# A Helical Minibinder for a MoaD/ThiS Family Protein

The starting design is a 93-residue minibinder that lays its first and fourth helices across the β-strands and neighboring loops of its target, a MoaD/ThiS family protein from a Desulfurococcaceae archaeon.

Target sequence: MPVLRVHVLSDRLAKLLQCNEASIKVESGSYSINELIELISSHIHNIKSVLEKMRDSIFVAINGQVRYNYDEKIDVVDDVKIVIFEVGAGG

Starting binder sequence: MSLENLSKEEKRLFKKAIRLLRSYKKKHEEAEESKDAEKYEKVFELVKNEIKEKYGIEVKSWDDIIDYVEKGELPPKDIVNMVVVAYAEIFLQ

Here is the predicted structure of the unmutated complex.
């Protein structure tokens, strides 16, 4: 069963999200990035609101590629590395 | 890519990319006397080497990278991707 391995690369974001990493078991399949975020929200409960509020200062990379279109589909067949990265305060 | 021809969303992403690069330059400068100084040097070297390999451009500083992106000679999405990946490689170890 594939695992979403989430890493939060910012002390500020880790405080806001109350974690710096999470592992979420998911069924293999095709997911939009929005759907992946929804699945992550089961472990990082405020992730959707934080990403929306701070979208101009956050990058999300999935399997080593920063994703900009959250309707984009990702095929999940093996473990997926998700990195949440923040530009410093004030940009 | 010319800013005049970019959609509203593309302009937003371009500005976000430049903010990231400037933020990294500042953090690298602030880390000069800290335990993280060597890690920031490694991030820069990884990005420099990848830019040289993919685009044939030799950069000597974050300012060079920013200048090339602002001139449209380096694609901002690729450069942001290189920085985020290099940062994760160095700092998640």
């Amino acid at each position: 069963m594939p695992v979403l391995r989430v890493h939060v690369l910012s002390d500020r974001l880790a405080k806001l999200l109350q974690c710096n990493e999470a592992s979420i078991k998911v069924e293999s399949g095709s997911y939009s990035i929005n759907e992946l975020i929804e699945l992550i929200s089961s472990h990082i409960h405020n992730i959707k609101s934080v990403l929306e509020k701070m979208r101009d200062s956050i990058f999300v990379a999935i399997n080593g590629q920063v994703r900009y279109n959250y309707d984009e589909k990702i095929d999940v067949v093996d473990d997926v590395k998700i990195v949440i990265f923040e530009v410093g305060a004030g940009g | 890519m010319s800013l005049e021809n970019l959609s509203k969303e593309e302009k937003r992403l371009f500005k976000k990319a430049i903010r990231l690069l400037r933020s990294y330059k500042k953090k690298h400068e602030e880390a000069e006397e800290s335990k993280d100084a060597e890690k920031y040097e490694k991030v820069f070297e990884l990005v420099k080497n990848e830019i040289k390999e993919k685009y044939g451009i030799e950069v000597k500083s974050w300012d060079d990278i920013i200048d090339y992106v602002e001139k449209g000679e380096l694609p901002p999405k690729d450069i942001v991707n290189m920085v985020v990946v290099a940062y994760a490689e160095i700092f998640l170890q």

All structures and binding effects described here come from computation, not from measurement.

On helix 1, binder Arg12, Lys16 and Arg19 meet the target loop around Asp56, while binder Leu20 rests on target Phe59, Phe85 and Val87. Helix 4 runs from Lys77, beside target Tyr68, to Tyr87, beside target Leu9 and Phe85. Each round makes one or two replacements in the parent sequence, the best binder found up to that point, and is judged against it.

## Helix 4 and the target surface from Phe59 to Tyr68

Round 1 makes the replacement V80M, which is computed to be unfavorable. In the parent sequence, Val80 of helix 4 sits against the ring of target Phe59. Methionine is also hydrophobic, but it is longer and more flexible, and may not fit the space that valine fills. The variant cannot be placed on the target with confidence, so this remains an inference. Val80 stays.

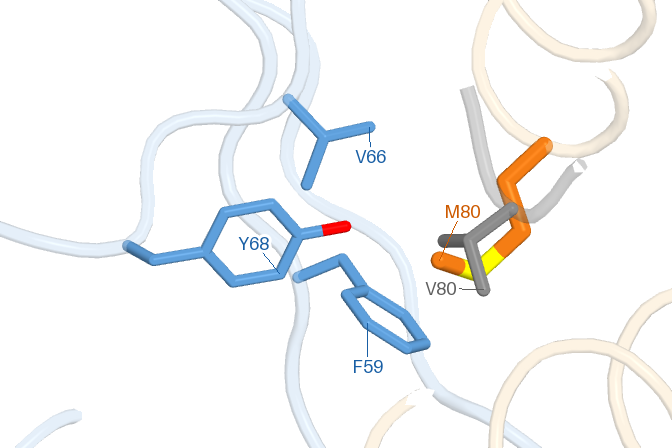
The V80M replacement, with the old side chain in gray, the new one in orange, and target Phe59, Val66 and Tyr68 in blue. In every panel, a dashed line is a polar contact in that particular model; a bond that most other predictions lack is treated as absent in the text.

In round 2, K77W is computed to be strongly unfavorable. Binder Lys77 lies against target Tyr68, and a lysine can offer an aromatic ring both a pliable hydrocarbon chain and a positive charge. Tryptophan substitutes a rigid, bulky, neutral ring system. No reliable bound arrangement emerges to show what it does there, and the lysine is kept.

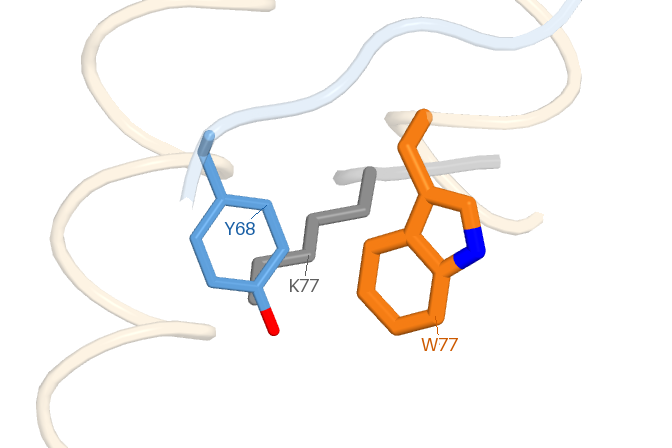
K77W beside target Tyr68.

Round 3 tries N81M, and the result is computed to be unfavorable. Binder Asn81 hydrogen bonds to the backbone of target Gly64 and Val66. A methionine side chain has no amide with which to do the same, a plausible cause of the setback, although the variant's position on the target is uncertain. The parent sequence is unchanged.

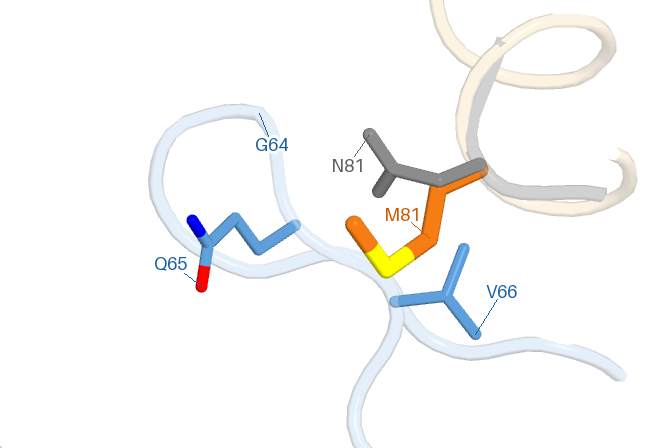
N81M, with the variant laid onto the earlier design's pose, near target Gly64, Gln65 and Val66.

Round 4 combines N81Q with Y87H, both on helix 4, and the pair is computed to be roughly neutral. Binder Gln81 retains an amide and still bonds to the backbone of target Gly64 and Val66. Binder His87 touches target Leu9 and Phe85, as the tyrosine does. Preserved contacts agree with an unchanged outcome, though opposing effects could also cancel. Neither replacement is carried forward.

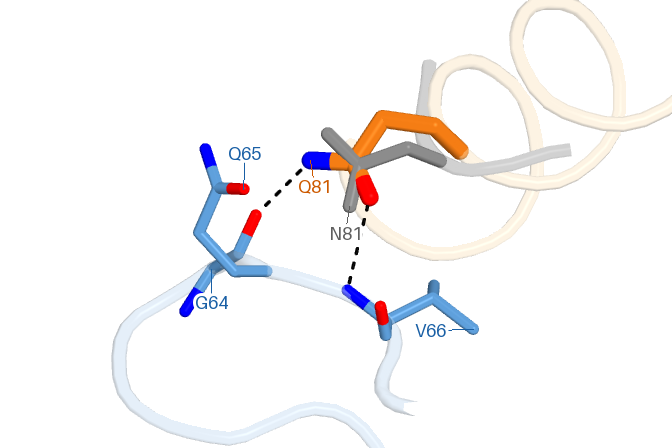
N81Q with target Gly64, Gln65 and Val66.

## The Asp56 loop and the strand face around Phe85

K16R, in round 5, is computed to make little difference. Lys16 on helix 1 hydrogen bonds to the backbone of target Arg55 and Ile58 and lies along the target from Asp56 to Phe59. Arginine keeps the bond to Ile58 and the packing against Asp56 and Phe59, but gives up the rest. Another long, flexible side chain apparently serves about as well, and the parent sequence retains lysine.

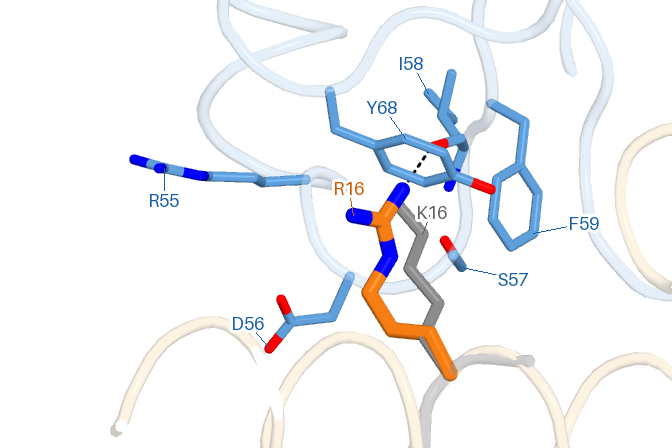
K16R among target Arg55, Asp56, Ser57, Ile58, Phe59 and Tyr68.

Round 6 introduces Y87N, which is computed to be favorable. Binder Tyr87 spans target Leu9 and Phe85 on the strands, whereas the smaller, polar asparagine touches only Phe85. Reduced contact does not itself explain a gain; one possibility is that helix 4 settles more comfortably without the large ring. Asn87 enters the parent sequence.

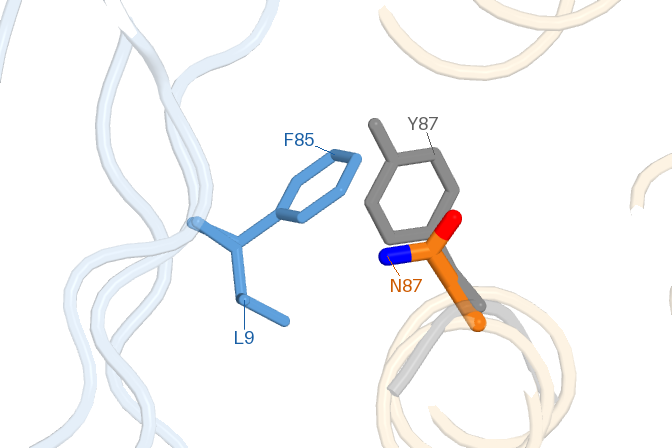
Y87N next to target Leu9 and Phe85.

Together, R19H and V84Y in round 7 are computed to be strongly unfavorable. Binder Arg19 reaches from helix 1 to hydrogen bond with the backbone of target Asp56, and binder Val84 on helix 4 nestles against target Val66 and Phe85. Histidine may be too short for the first role, and tyrosine too large for the second. The variant yields no dependable model of the complex, and neither replacement can be blamed alone. Both are discarded.

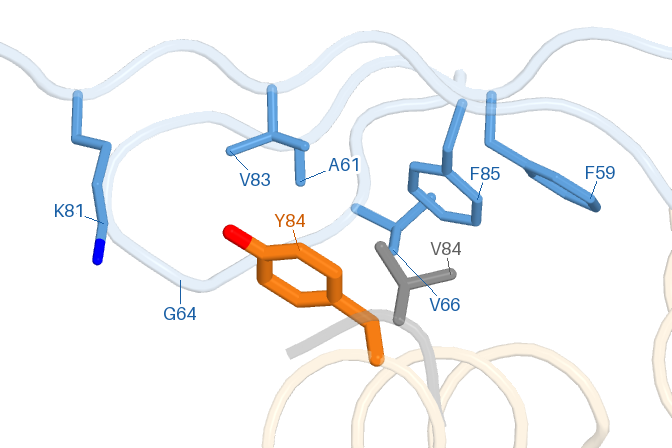
V84Y facing target Phe59, Ala61, Gly64, Val66, Lys81, Val83 and Phe85.

## Tyr68 and the target's C-terminal tail

Round 8 makes K77M, a change computed to be unfavorable. Binder Met77 still leans on target Tyr68, so the contacts alone do not account for the result. Methionine resembles lysine in shape but, like the tryptophan of round 2, carries no charge. This suggests that the charged tip matters, whether for its attraction to the ring or its compatibility with water. Lys77 remains.

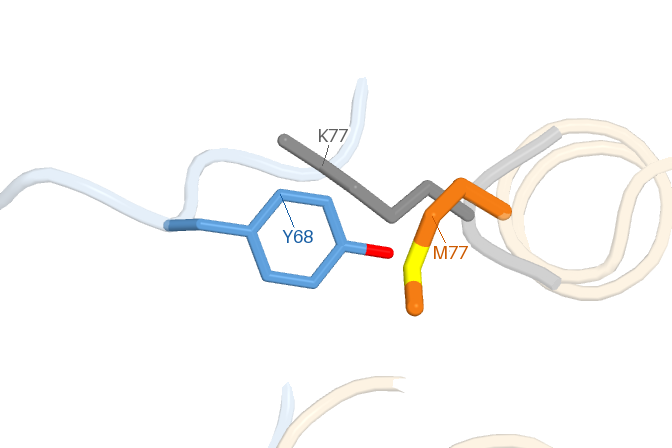
K77M alongside target Tyr68.

In round 9 the replacements are Y24Q and K52R, and their joint effect is computed to be strongly favorable. Tyr24 on helix 1 lies against target Phe85, while Gln24 instead hydrogen bonds to the backbone of Ala89 in the target's tail. That glycine-rich stretch has little side-chain surface to offer, so an amide that pairs with its backbone is a natural partner. Position 52, on binder helix 2, has no persistent contact with the target as either lysine or arginine.

Helix 4 also gains packing, with binder Val80 now reaching target Val66 and binder Val84 reaching target Phe59, which hints at a closer overall fit. Its location makes Y24Q the likelier contributor, but the replacements are not tested separately. Both join Asn87 in the parent sequence.

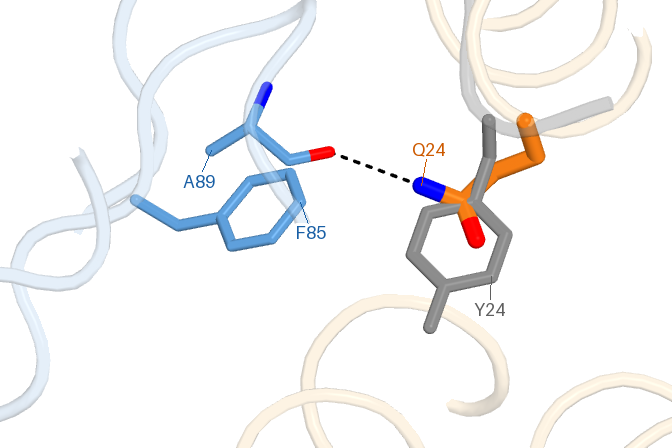
Y24Q with target Phe85 and Ala89.

## Around Phe59 and the Gly64 loop

Round 10 tests K16Y, which is computed to be strongly unfavorable. Binder Tyr16 contacts target Asp56 and Phe59 and forms a hydrogen bond to Asp56, but lysine's bonds to the backbone of target Arg55 and Ile58 disappear, along with its contact to Ser57. Binder Arg12 is no longer close to the like charge of target Arg55, yet any relief this brings is insufficient. A broad, rigid ring may sit poorly where lysine and arginine can bend along the loop. The replacement is dropped.

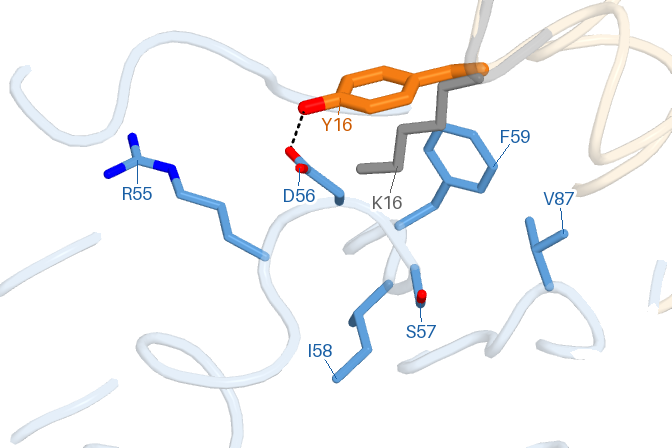
K16Y among target Arg55, Asp56, Ser57, Ile58, Phe59 and Val87.

The pairing of L20I and N81Q in round 11 is computed to be strongly unfavorable. Like leucine, binder Ile20 rests on target Phe59 and Phe85. Binder Gln81 maintains the bonds to the backbone of target Gly64 and Val66 and adds contact with Gln65. These contacts offer no clear explanation. Since N81Q is tolerated in round 4, isoleucine's branching close to the helix backbone is a suspect, but that round has a different parent sequence and a different accompanying replacement. Leu20 and Asn81 are retained.

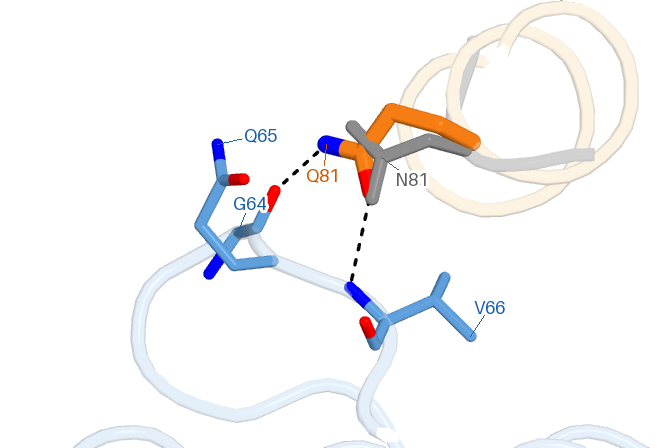
N81Q beside the target loop residues Gly64, Gln65 and Val66.

Round 12 brings V80L, also computed to be strongly unfavorable. Binder Val80 by now touches both target Phe59 and Val66, whereas leucine touches only Phe59. Taken with the methionine of round 1, this suggests that hydrophobicity is not enough here, and that a longer side chain disturbs the seating of helix 4. Valine stays in place.

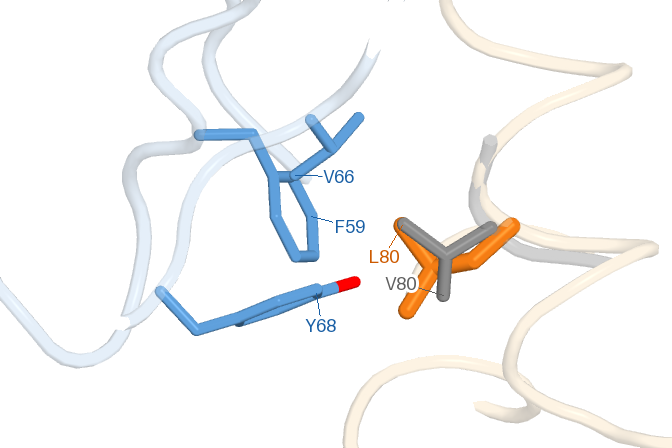
V80L with target Phe59, Val66 and Tyr68.

For V85N in round 13, the effect is computed to be about neutral. Binder Val85 lies against target Gly64, and asparagine preserves that contact while adding a hydrogen bond to the glycine backbone. An amide must give up bonds to water to make such a bond, which may be why no net benefit appears. The replacement is not adopted.

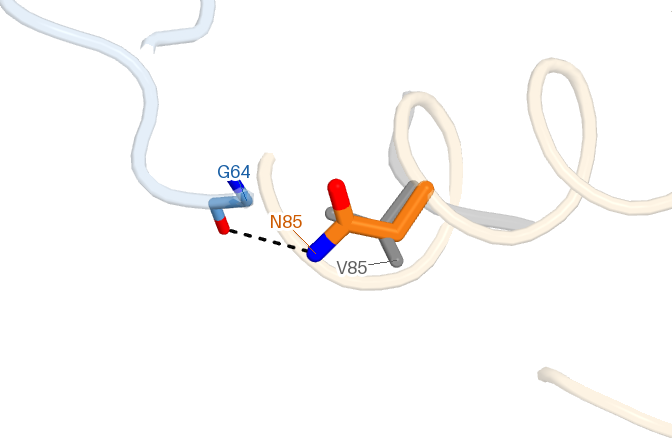
V85N next to target Gly64.

## Helix 1 and the edges of the interface

Round 14 joins R12K to F91A, and the combination is computed to be essentially neutral. Binder Arg12 forms a salt bridge with target Asp56 but also sits near the positive charge of target Arg55; Lys12 only grazes Asp56. On helix 4, Phe91 covers target Gly90 and Gly91, whereas Ala91 makes only a glancing contact with target Leu9. Binder Val80 also loses touch with target Val66, and binder Leu92 with target Leu9. The contacts do not explain why these losses cost so little, although reduced charge repulsion could offset some of them. The parent sequence stands.

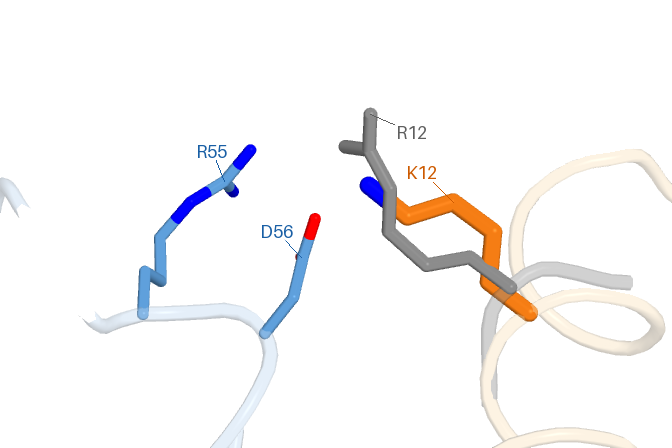
R12K near target Arg55 and Asp56.

In round 15, K16L with S23M is computed to be unfavorable. Binder Leu16 keeps contact with target Asp56 and Phe59 but lacks lysine's hydrogen bonds to the backbone. Farther along helix 1, Ser23 hydrogen bonds to the backbone of target Gly88, and methionine exchanges that bond for packing against Val87 and Gly88. Each replacement puts a nonpolar group where a polar one meets the target backbone, and either or both could be responsible. Neither is kept.

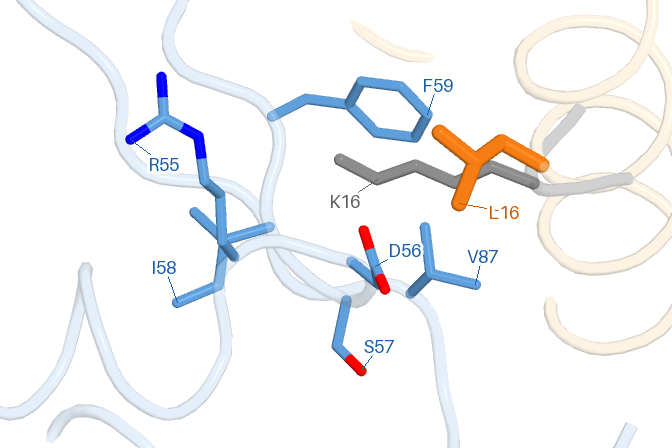
K16L with target Arg55, Asp56, Ser57, Ile58, Phe59 and Val87.

Round 16 makes K16M, which is computed to be roughly neutral. Binder Met16 lies against target Asp56 and Phe59 without lysine's hydrogen bonds, while binder Arg12 picks up a bond to the backbone of target Arg55, perhaps in compensation. Neither charge nor hydrogen bonding therefore seems essential at position 16. What lysine, arginine and methionine share, and tyrosine and leucine lack, is a long, slender, flexible chain. Lys16 is retained.

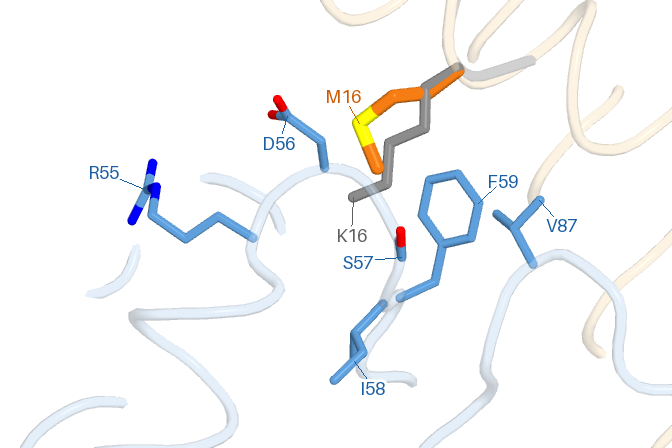
K16M beside target Arg55, Asp56, Ser57, Ile58, Phe59 and Val87.

## The interface as a whole

The best design is the one from round 9, carrying Y24Q, K52R and Y87N. Relative to the start it is computed to be strongly favorable, and its interface is modelled with confidence.

Final binder sequence: MSLENLSKEEKRLFKKAIRLLRSQKKKHEEAEESKDAEKYEKVFELVKNEIREKYGIEVKSWDDIIDYVEKGELPPKDIVNMVVVANAEIFLQ

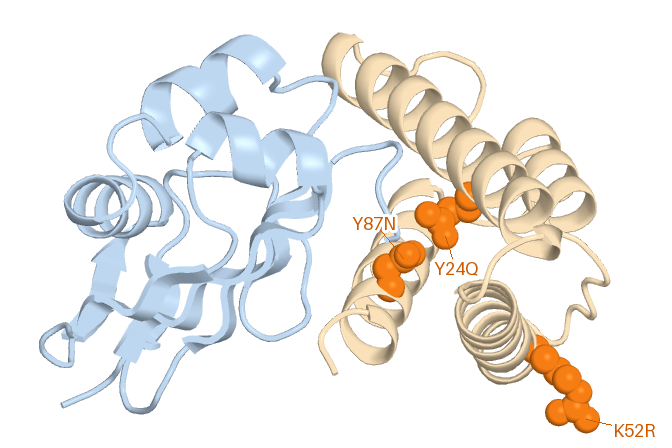
The whole final complex, with the target in pale blue, the binder in pale orange, and the side chains that differ from the start as orange spheres.

The predictions favor a compact hydrophobic center, in which binder Leu20, Val80 and Val84 cover target Phe59, Val66 and Phe85. The case for valine is clearest at position 80, because positions 20 and 84 change only alongside other replacements. Beside this center, a small asparagine is preferred to tyrosine at binder position 87.

Around the center, the predictions favor polar side chains that meet the target's backbone. An amide at binder position 81 serves the Gly64 loop, and in the final model binder Ser23, Gln24, Lys27 and Tyr40 hydrogen bond to the target's tail from Gly88 to Gly90. Lysine is the preferred partner for target Tyr68 at binder position 77, while position 16 appears to need a long, flexible side chain along the Asp56 loop. Binder positions 12, 85 and 91 tolerate the changes tried.

The replacements to avoid, on these predictions, are longer hydrophobic side chains at binder position 80, methionine or tryptophan at 77, methionine at 81 and tyrosine at 16, along with the pairs R19H with V84Y, L20I with N81Q, and K16L with S23M.